The target is a putative Fis-like DNA-binding protein from Gammaproteobacteria.

Target sequence: MNTAEALMADAPIELTSPITEPTPAASQNQSLRDCVEQAMSNYFKHLDGQSVSAVYDLVMAEVEAPMLEVVMKYTRHNQTKAAQVLGLNRGTLRKKLKQYGLL

Starting nanobody, numbered sequentially along the chain: QVQLVESGGGLVQAGGSLRLSCGASGTKYRIPEMGWYRQASGKQRELVASIVSNVPPYYADSVKGRFTISRDNAKNTVYLQMNSLKPEDTAVYYCKAVVSGRGQFNIYWGQGTQVTVSS

Modelled complex:
Amino acid sequence: MNTAEALMADAPIELTSPITEPTPAASQNQSLRDCVEQAMSNYFKHLDGQSVSAVYDLVMAEVEAPMLEVVMKYTRHNQTKAAQVLGLNRGTLRKKLKQYGLL
Amino acid sequence: QVQLVESGGGLVQAGGSLRLSCGASGTKYRIPEMGWYRQASGKQRELVASIVSNVPPYYADSVKGRFTISRDNAKNTVYLQMNSLKPEDTAVYYCKAVVSGRGQFNIYWGQGTQVTVSS
């Protein structure tokens, strides 16, 4: 993917194609959606009715942070290009990067 | 195997202070949440304070301003500084950790440490 860094041309690629990257062979080809659902279901099942807080932030930190890390690396830390790739305005992206300590 | 070891409990007079600690070991995975629950005799276990990565800590109303949760990520250790203790704070305090690995959020509990606040 030697030209992937030329990301910049906004939409040169098929953004609608979910690509099955190398996943562990034992993963049973679970989708990202299924993995999140399973993790959340398992979490609540094991809470056994206990009170919790900040579940949104718990989940988002494990999903959104690595997504931002990958896109920042892919765009060579160019926030303007990263925001464009993500479909976020730059202010929103910068706020999220600060939140996760990625600035 | 993930293990949580609590320490710092004991007997203290009302108005006193204690500092609880809980070290997590036995995992290479991220621990995005650690927290403290307590269970008084005959009551349900209740959330006291929790710390989730990159957000301000949560505190139950009954302990706000008196208790402070903090975490040393290098040691995977969470602390609960308990000031201005009241007899109502008497309970077994349990550490909780949420470990994120292999597509799961797995909850682990410590064995508990007794805190007793005398009048």
């Amino acid at each position: 993917m030697n030209t992937a860094e030329a990301l910049m041309a906004d939409a040169p690629i098929e953004l609608t194609s979910p690509i099955t990257e190398p996943t562990p062979a034992a993963s049973q080809n679970q989708s990202l959606r299924d993995c999140v659902e399973q993790a959340m279901s398992n979490y609540f099942k094991h809470l056994d009715g206990q009170s919790v807080s900040a579940v949104y932030d718990l989940v988002m930190a494990e999903v959104e942070a690595p997504m931002l890390e990958v896109v920042m690396k892919y765009t060579r830390h160019n926030q303007t290009k990263a925001a464009q790739v993500l479909g976020l305005n730059r202010g929103t992206l910068r706020k999220k990067l600060k939140q996760y300590g990625l600035l | 195997q993930v293990q949580l070891v609590e320490s710092g409990g004991g007997l203290v007079q009302a108005g006193g202070s204690l500092r609880l600690s809980c070290g997590a070991s036995g995992t290479k995975y991220r621990i995005p949440e650690m927290g403290w629950y307590r269970q008084a005799s005959g009551k349900q276990r209740e959330l006291v304070a929790s710390i989730v990565s990159n957000v301000p800590p949560y505190y139950a109303d009954s302990v706000k301003g008196r208790f402070t949760i903090s975490r040393d990520n290098a040691k995977n250790t969470v602390y609960l500084q308990m000031n201005s203790l009241k007899p109502e704070d008497t309970a077994v305090y349990y550490c909780k950790a949420v470990v994120s690995g292999r597509g799961q959020f797995n909850i682990y509990w410590g064995q508990g440490t007794q805190v007793t606040v005398s009048s």

Every structure and outcome here is a computed prediction, not a lab measurement.

Q: Would one anticipate that changing the nanobody with Asn54→Gly, Val55→Trp, Gln104→Leu and Phe105→Leu weakens predicted binding?

A: No, far better binding is predicted, and this variant becomes the running best. In CDR2, Gly54 trades packing on target Tyr100 for a backbone hydrogen bond to Gln99. Valine at 55 only rested on target Asp57, whereas tryptophan also covers Tyr56 and Met60 and hydrogen-bonds to Tyr100 and the Asp57 backbone. In CDR3, Leu104 settles against target Gln38 and Asn42, while Leu105 keeps Ala39, Tyr43 and Leu58 but gives up Val59 and Glu62. The broad tryptophan ring plausibly helps, though no change is isolated.

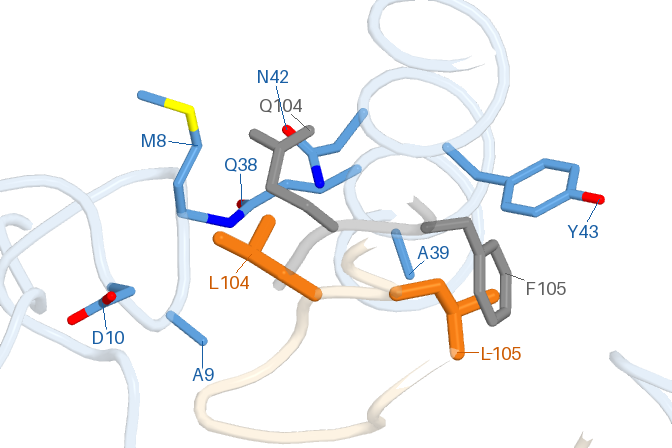
Phe105→Leu and Gln104→Leu near target Gln38, Ala39, Asn42 and Tyr43, with old side chains gray, new ones orange and target residues blue. Only one of the repeated predictions is pictured each time, with dashes for its possible hydrogen bonds; only those that persist from model to model count as bonds in the text.

Q: Is it fair to say that Trp55→Tyr, Tyr58→Asn and Arg102→Phe together outperform the running best?

A: No, the variant is predicted to underperform. Tyr55 keeps the hydrogen bond to target Tyr100 but shifts toward Ala61 and Gln99, leaving Tyr56, Met60 and the Asp57 backbone. Asn58 only grazes target Ser53, where tyrosine packed. Phe102 gains contact with target Pro22, apparently too little to compensate.

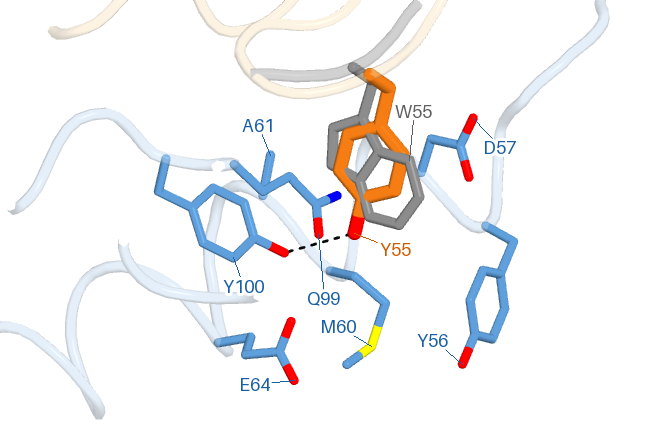
Trp55→Tyr among target Tyr56, Asp57, Met60 and Tyr100.

Q: How do Arg30→Thr, Val98→Ile, Gly101→Val and Ile107→Asn change binding?

A: They sharply erode predicted binding, and no reliable pose emerges. Arg30 had formed a salt bridge with target Glu62, Val98 and Ile107 had flanked target Tyr43, and Gly101 had no steady contact. Disturbing the packing around Tyr43 may be costly, but the cause cannot be pinned down.

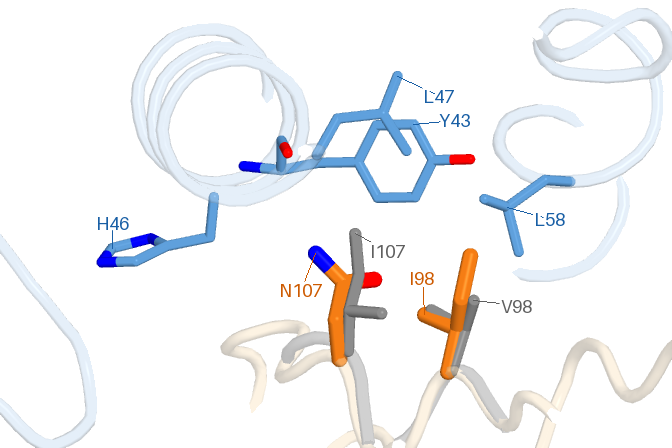
Ile107→Asn and Val98→Ile laid onto the earlier pose, beside target Tyr43, Leu47 and Leu58.

Q: Does the variant with Val52→Ile, Trp55→Tyr, Tyr58→His and Leu105→Phe represent an improvement?

A: No, a regression is predicted. Ile52 adds target Ala54, His58 hydrogen-bonds to target Ser53, and Phe105 regains target Val59 and Glu62. Yet Tyr55 again lets go of target Tyr56, Met60 and the Asp57 backbone, a loss that may outweigh those additions.

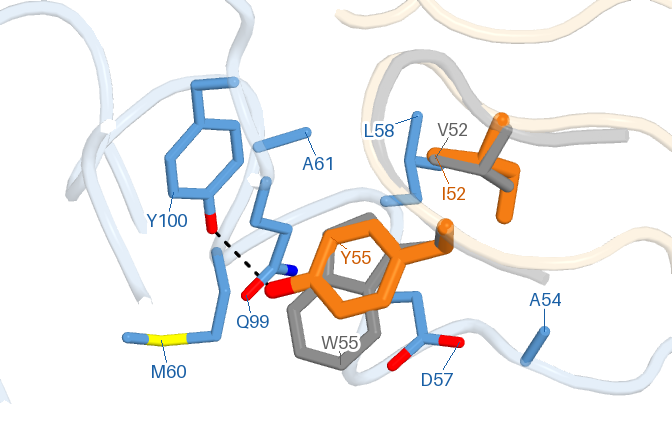
Trp55→Tyr and Val52→Ile near target Ala54, Asp57, Met60 and Tyr100.

Q: Would you expect Ile107→His to destabilise the complex?

A: No, the complex is predicted to be more stable, and this becomes the running best. Histidine keeps isoleucine's packing on target Tyr43 and Leu47, adds His46, and hydrogen-bonds to the Tyr43 backbone. A ring that both packs and bonds seems to suit this helix, even though the nanobody's Lys96 loses its own bond to Tyr43.

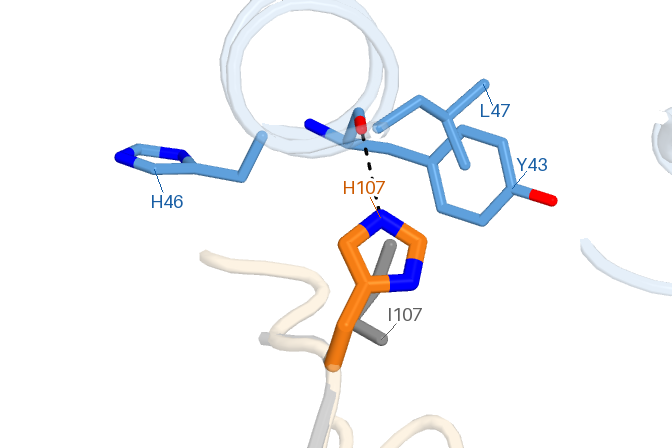
Ile107→His against target Tyr43, His46 and Leu47.

Q: Is weaker binding predicted with Pro32→Asp, Ser53→Val, Leu104→Phe and Leu105→Lys?

A: Yes, far weaker binding is predicted, with no trustworthy pose. Pro32 had lain against target Leu58 and Glu62, and Leu105 against Ala39 and Tyr43. Aspartate beside a glutamate and lysine in a greasy patch are plausible culprits. The changes at Ser53, which hardly met the target, and Leu104, which rested on target Asn42, may also contribute.

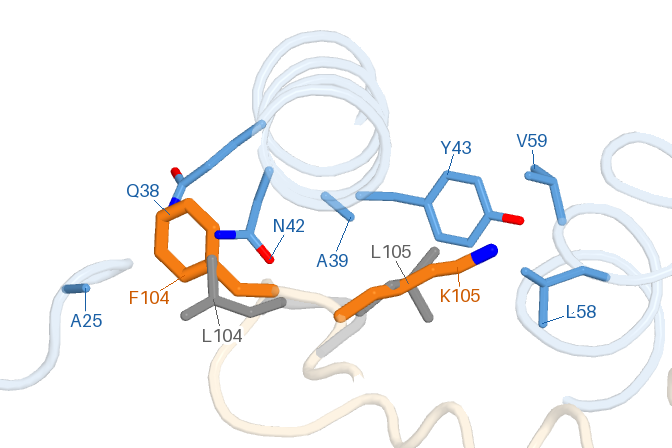
Leu104→Phe and Leu105→Lys laid onto the earlier pose, near target Ala39, Asn42 and Tyr43.

Q: Does Ser53→Thr outperform the running best?

A: No, predicted performance is on par, so serine stays. Both residues merely brush target Ala61 and Tyr100, which probably leaves the extra methyl group little to do.

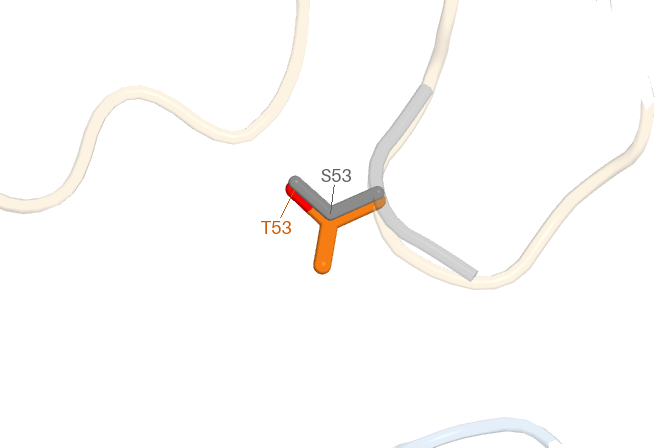
Ser53→Thr, with no target residue close enough to draw.

Q: What do Pro32→Val, Val52→Lys, Tyr58→Leu and Leu104→Phe do to binding?

A: They severely erode predicted binding, leaving the pose uncertain. Pro32 and Val52 had both pressed on target Leu58, Tyr58 on Ser53, and Leu104 on Asn42. A long, charged lysine may fit poorly in valine's place despite target Asp57 nearby, but the blame cannot be assigned.

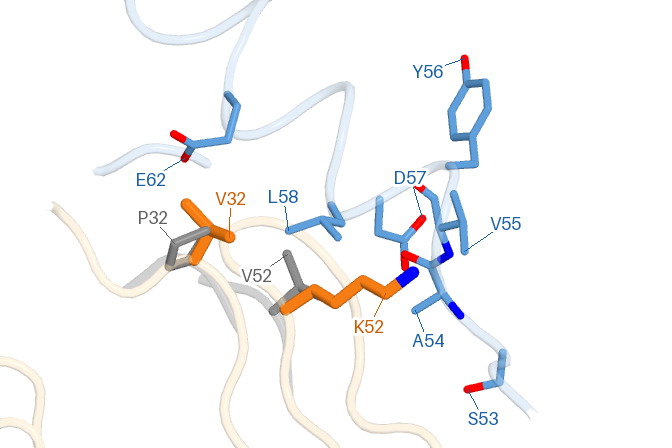
Val52→Lys and Pro32→Val laid onto the earlier pose, near target Asp57, Leu58 and Glu62.

Q: Do Ser50→Thr, Tyr58→Arg and Arg102→Tyr represent an improvement?

A: Yes, an improvement is predicted, and all are carried into the running best. Where tyrosine simply packed on target Ser53, Arg58 also bonds to its backbone, lies on Ala54 and forms a salt bridge with Asp57. Tyr102 replaces an arginine with no steady partner, hydrogen-bonding to target Glu21 and resting on Pro22 and Pro24, whose rings are natural partners for aromatics. Thr50, like serine, makes only glancing contact.

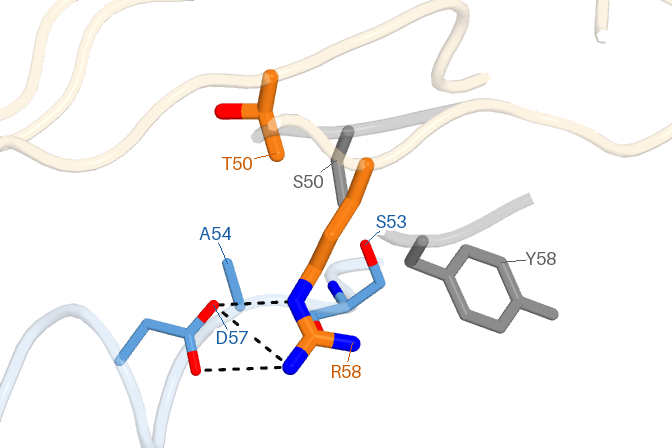
Tyr58→Arg and Ser50→Thr beside target Ser53, Ala54 and Asp57.

Q: Would you expect Arg58→Asn to destabilise the complex?

A: Yes, it is predicted to be less stable. Short, neutral asparagine only skims target Ser53, Ala54 and Asp57, losing the salt bridge and backbone hydrogen bond. Because this change stands alone, it suggests that arginine's reach and charge matter.

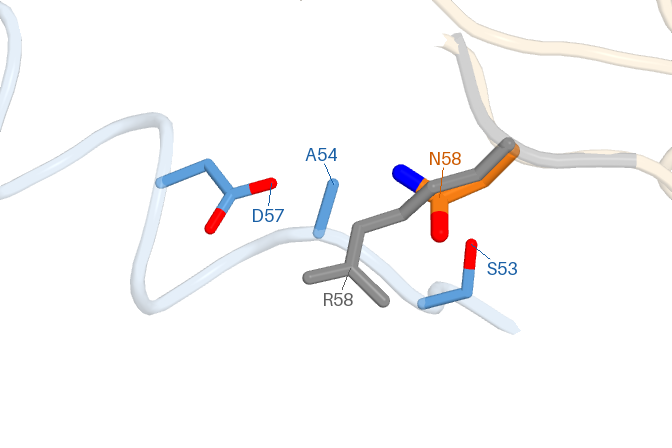
Arg58→Asn beside target Ser53, Ala54 and Asp57.

Q: Is the Val52→Ile variant predicted to bind less well than the running best?

A: Yes, weaker binding is predicted. Isoleucine keeps valine's contacts with target Asp57 and Leu58 and adds Ala54, so the contacts don't explain the drop. The space may simply be tight.

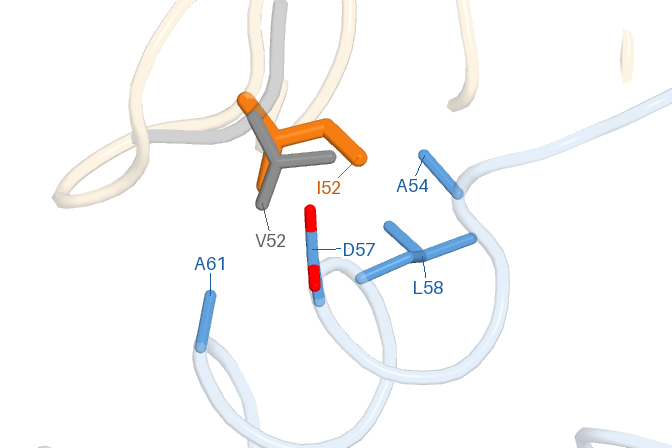
Val52→Ile near target Ala54, Asp57 and Leu58.

Q: Is it fair to say that Arg30→Lys outperforms the running best?

A: No, it is predicted to be on par, and arginine stays. This CDR1 lysine makes no steady contact, so the salt bridge to target Glu62 appears dispensable, at least while a positive charge remains.

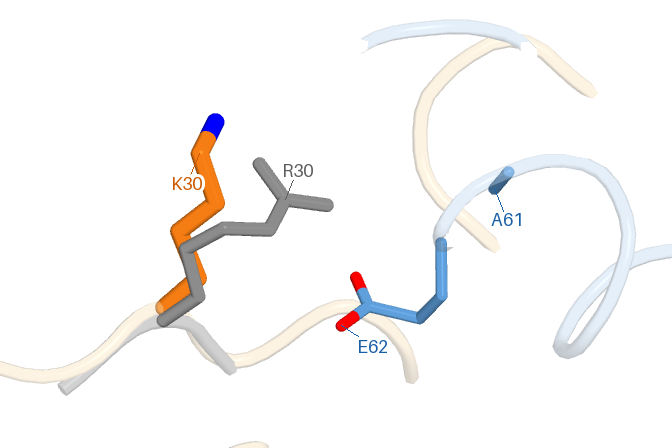
Arg30→Lys near target Ala61 and Glu62.

Q: How do Arg30→Asn, Pro56→Ile and Ser100→Asp change binding?

A: Predicted binding falls steeply, and no dependable pose is found. Arg30 and Ser100 had both engaged target Glu62, while Pro56 only brushed Asp57. Removing a positive charge and adding a negative one near that glutamate could cause repulsion, and losing proline might reshape CDR2.

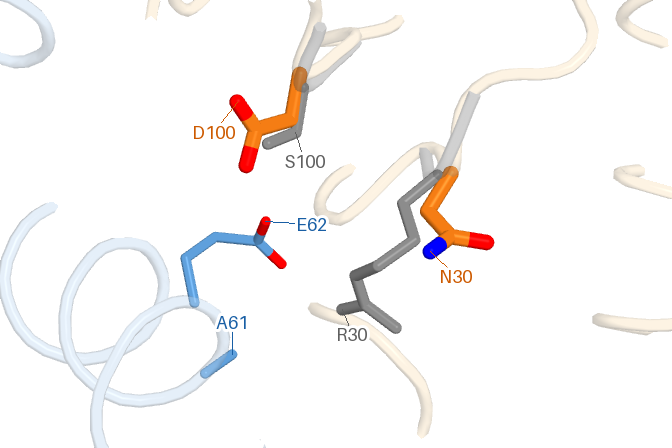
Arg30→Asn and Ser100→Asp laid onto the earlier pose, near target Ala61 and Glu62.

Q: Does Gly54→Glu represent an improvement?

A: No, a large regression is predicted. Glutamate rests on target Gln99 but loses glycine's backbone hydrogen bond to it. Next door, the nanobody's Trp55 loses target Tyr56, Met60 and its bond to the Asp57 backbone. Glycine's small size or flexibility probably lets the tryptophan seat properly.

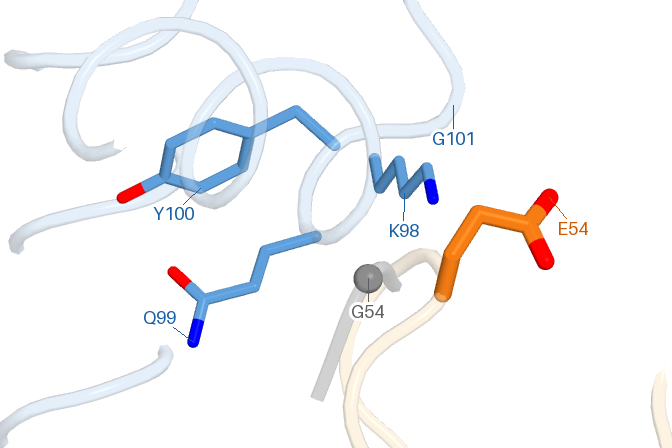
Gly54→Glu beside target Lys98, Gln99 and Tyr100.

Q: Would you expect Leu104→Thr, Leu105→Tyr and His107→Asn to destabilise the complex?

A: Yes, a much less stable complex is predicted. Thr104 still meets target Asn42, but Tyr105, while reaching Glu62, loses Ala39 and the backbone bond to Asn42. Asn107 scarcely reaches target Tyr43, His46 and Leu47, where histidine packed and bonded. CDR3's hold on this helix seems to loosen as a whole.

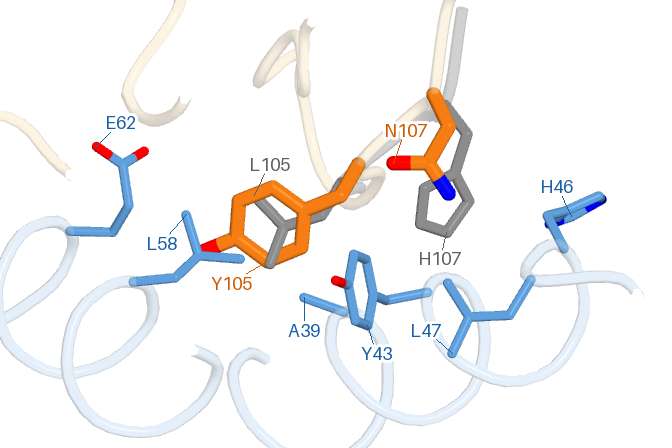
Leu105→Tyr and His107→Asn near target Ala39, Tyr43, His46 and Leu47.

Q: Is weaker binding expected from Tyr29→His, Ser53→Thr and Pro56→Ala?

A: No, comparable binding is predicted, and the running best stands. Before and after, position 29 has no steady contact and positions 53 and 56 only graze the target, which likely explains the tolerance.

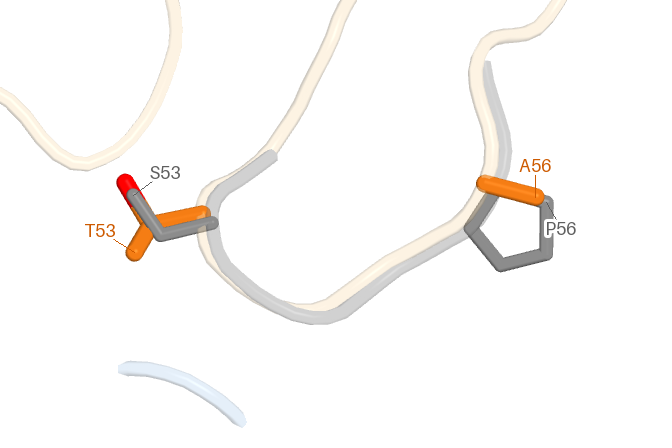
Ser53→Thr and Pro56→Ala, with no target residue close enough to draw.

Q: Do Val52→Ile, Arg58→Tyr and Tyr102→Asn outperform the running best?

A: No, the variant is predicted to underperform. Tyr58 bonds to target Ser53 but cannot form the Asp57 salt bridge, and Asn102 loses the target's Glu21, Pro22 and Pro24. Ile52 again adds target Ala54, though it was unfavorable alone. Each could contribute.

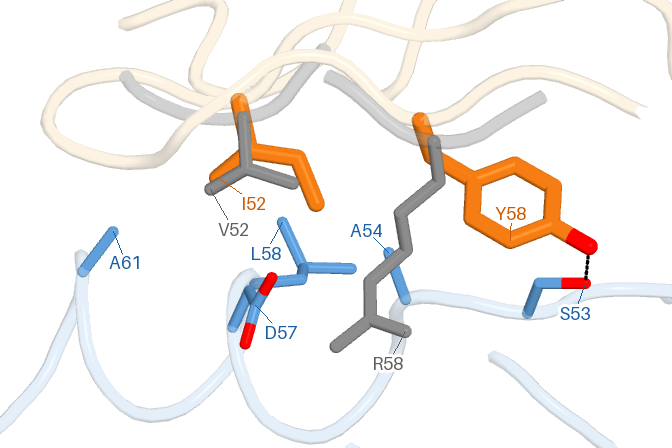
Val52→Ile and Arg58→Tyr near target Ser53, Ala54, Asp57 and Leu58.

The overall best carries Ser50→Thr, Asn54→Gly, Val55→Trp, Tyr58→Arg, Arg102→Tyr, Gln104→Leu, Phe105→Leu and Ile107→His. It has a confidently modelled interface and is predicted to bind far better than the start.

Final sequence: QVQLVESGGGLVQAGGSLRLSCGASGTKYRIPEMGWYRQASGKQRELVATIVSGWPPRYADSVKGRFTISRDNAKNTVYLQMNSLKPEDTAVYYCKAVVSGYGLLNHYWGQGTQVTVSS

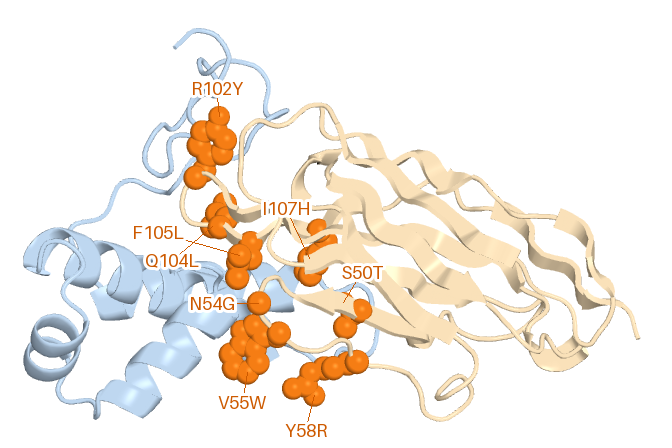
The final complex, with the target pale blue, the nanobody pale orange and changed side chains as orange spheres.

So what does this target want? In CDR2, the predictions favor glycine at 54 beside a large tryptophan at 55, covering target Tyr56, Asp57 and Met60. They also favor compact valine at 52 against target Leu58 and a long, positive arginine at 58 for target Asp57.

In CDR3, they favor nonpolar Val98 and Leu105 against target Tyr43 and Leu58, and a histidine at 107 that both packs and hydrogen-bonds. Leu104 by target Asn42 and Tyr102 by the target's Glu21 loop belong to favored combinations but were never isolated. Nanobody positions 29, 53 and 56 tolerate modest changes.

The predictions argue against glutamate at 54, isoleucine at 52 and asparagine at 58. Less certainly, since these came in groups, they disfavor tyrosine at 55, asparagine at 107, lysine at 52 or 105, and acidic side chains facing target Glu62.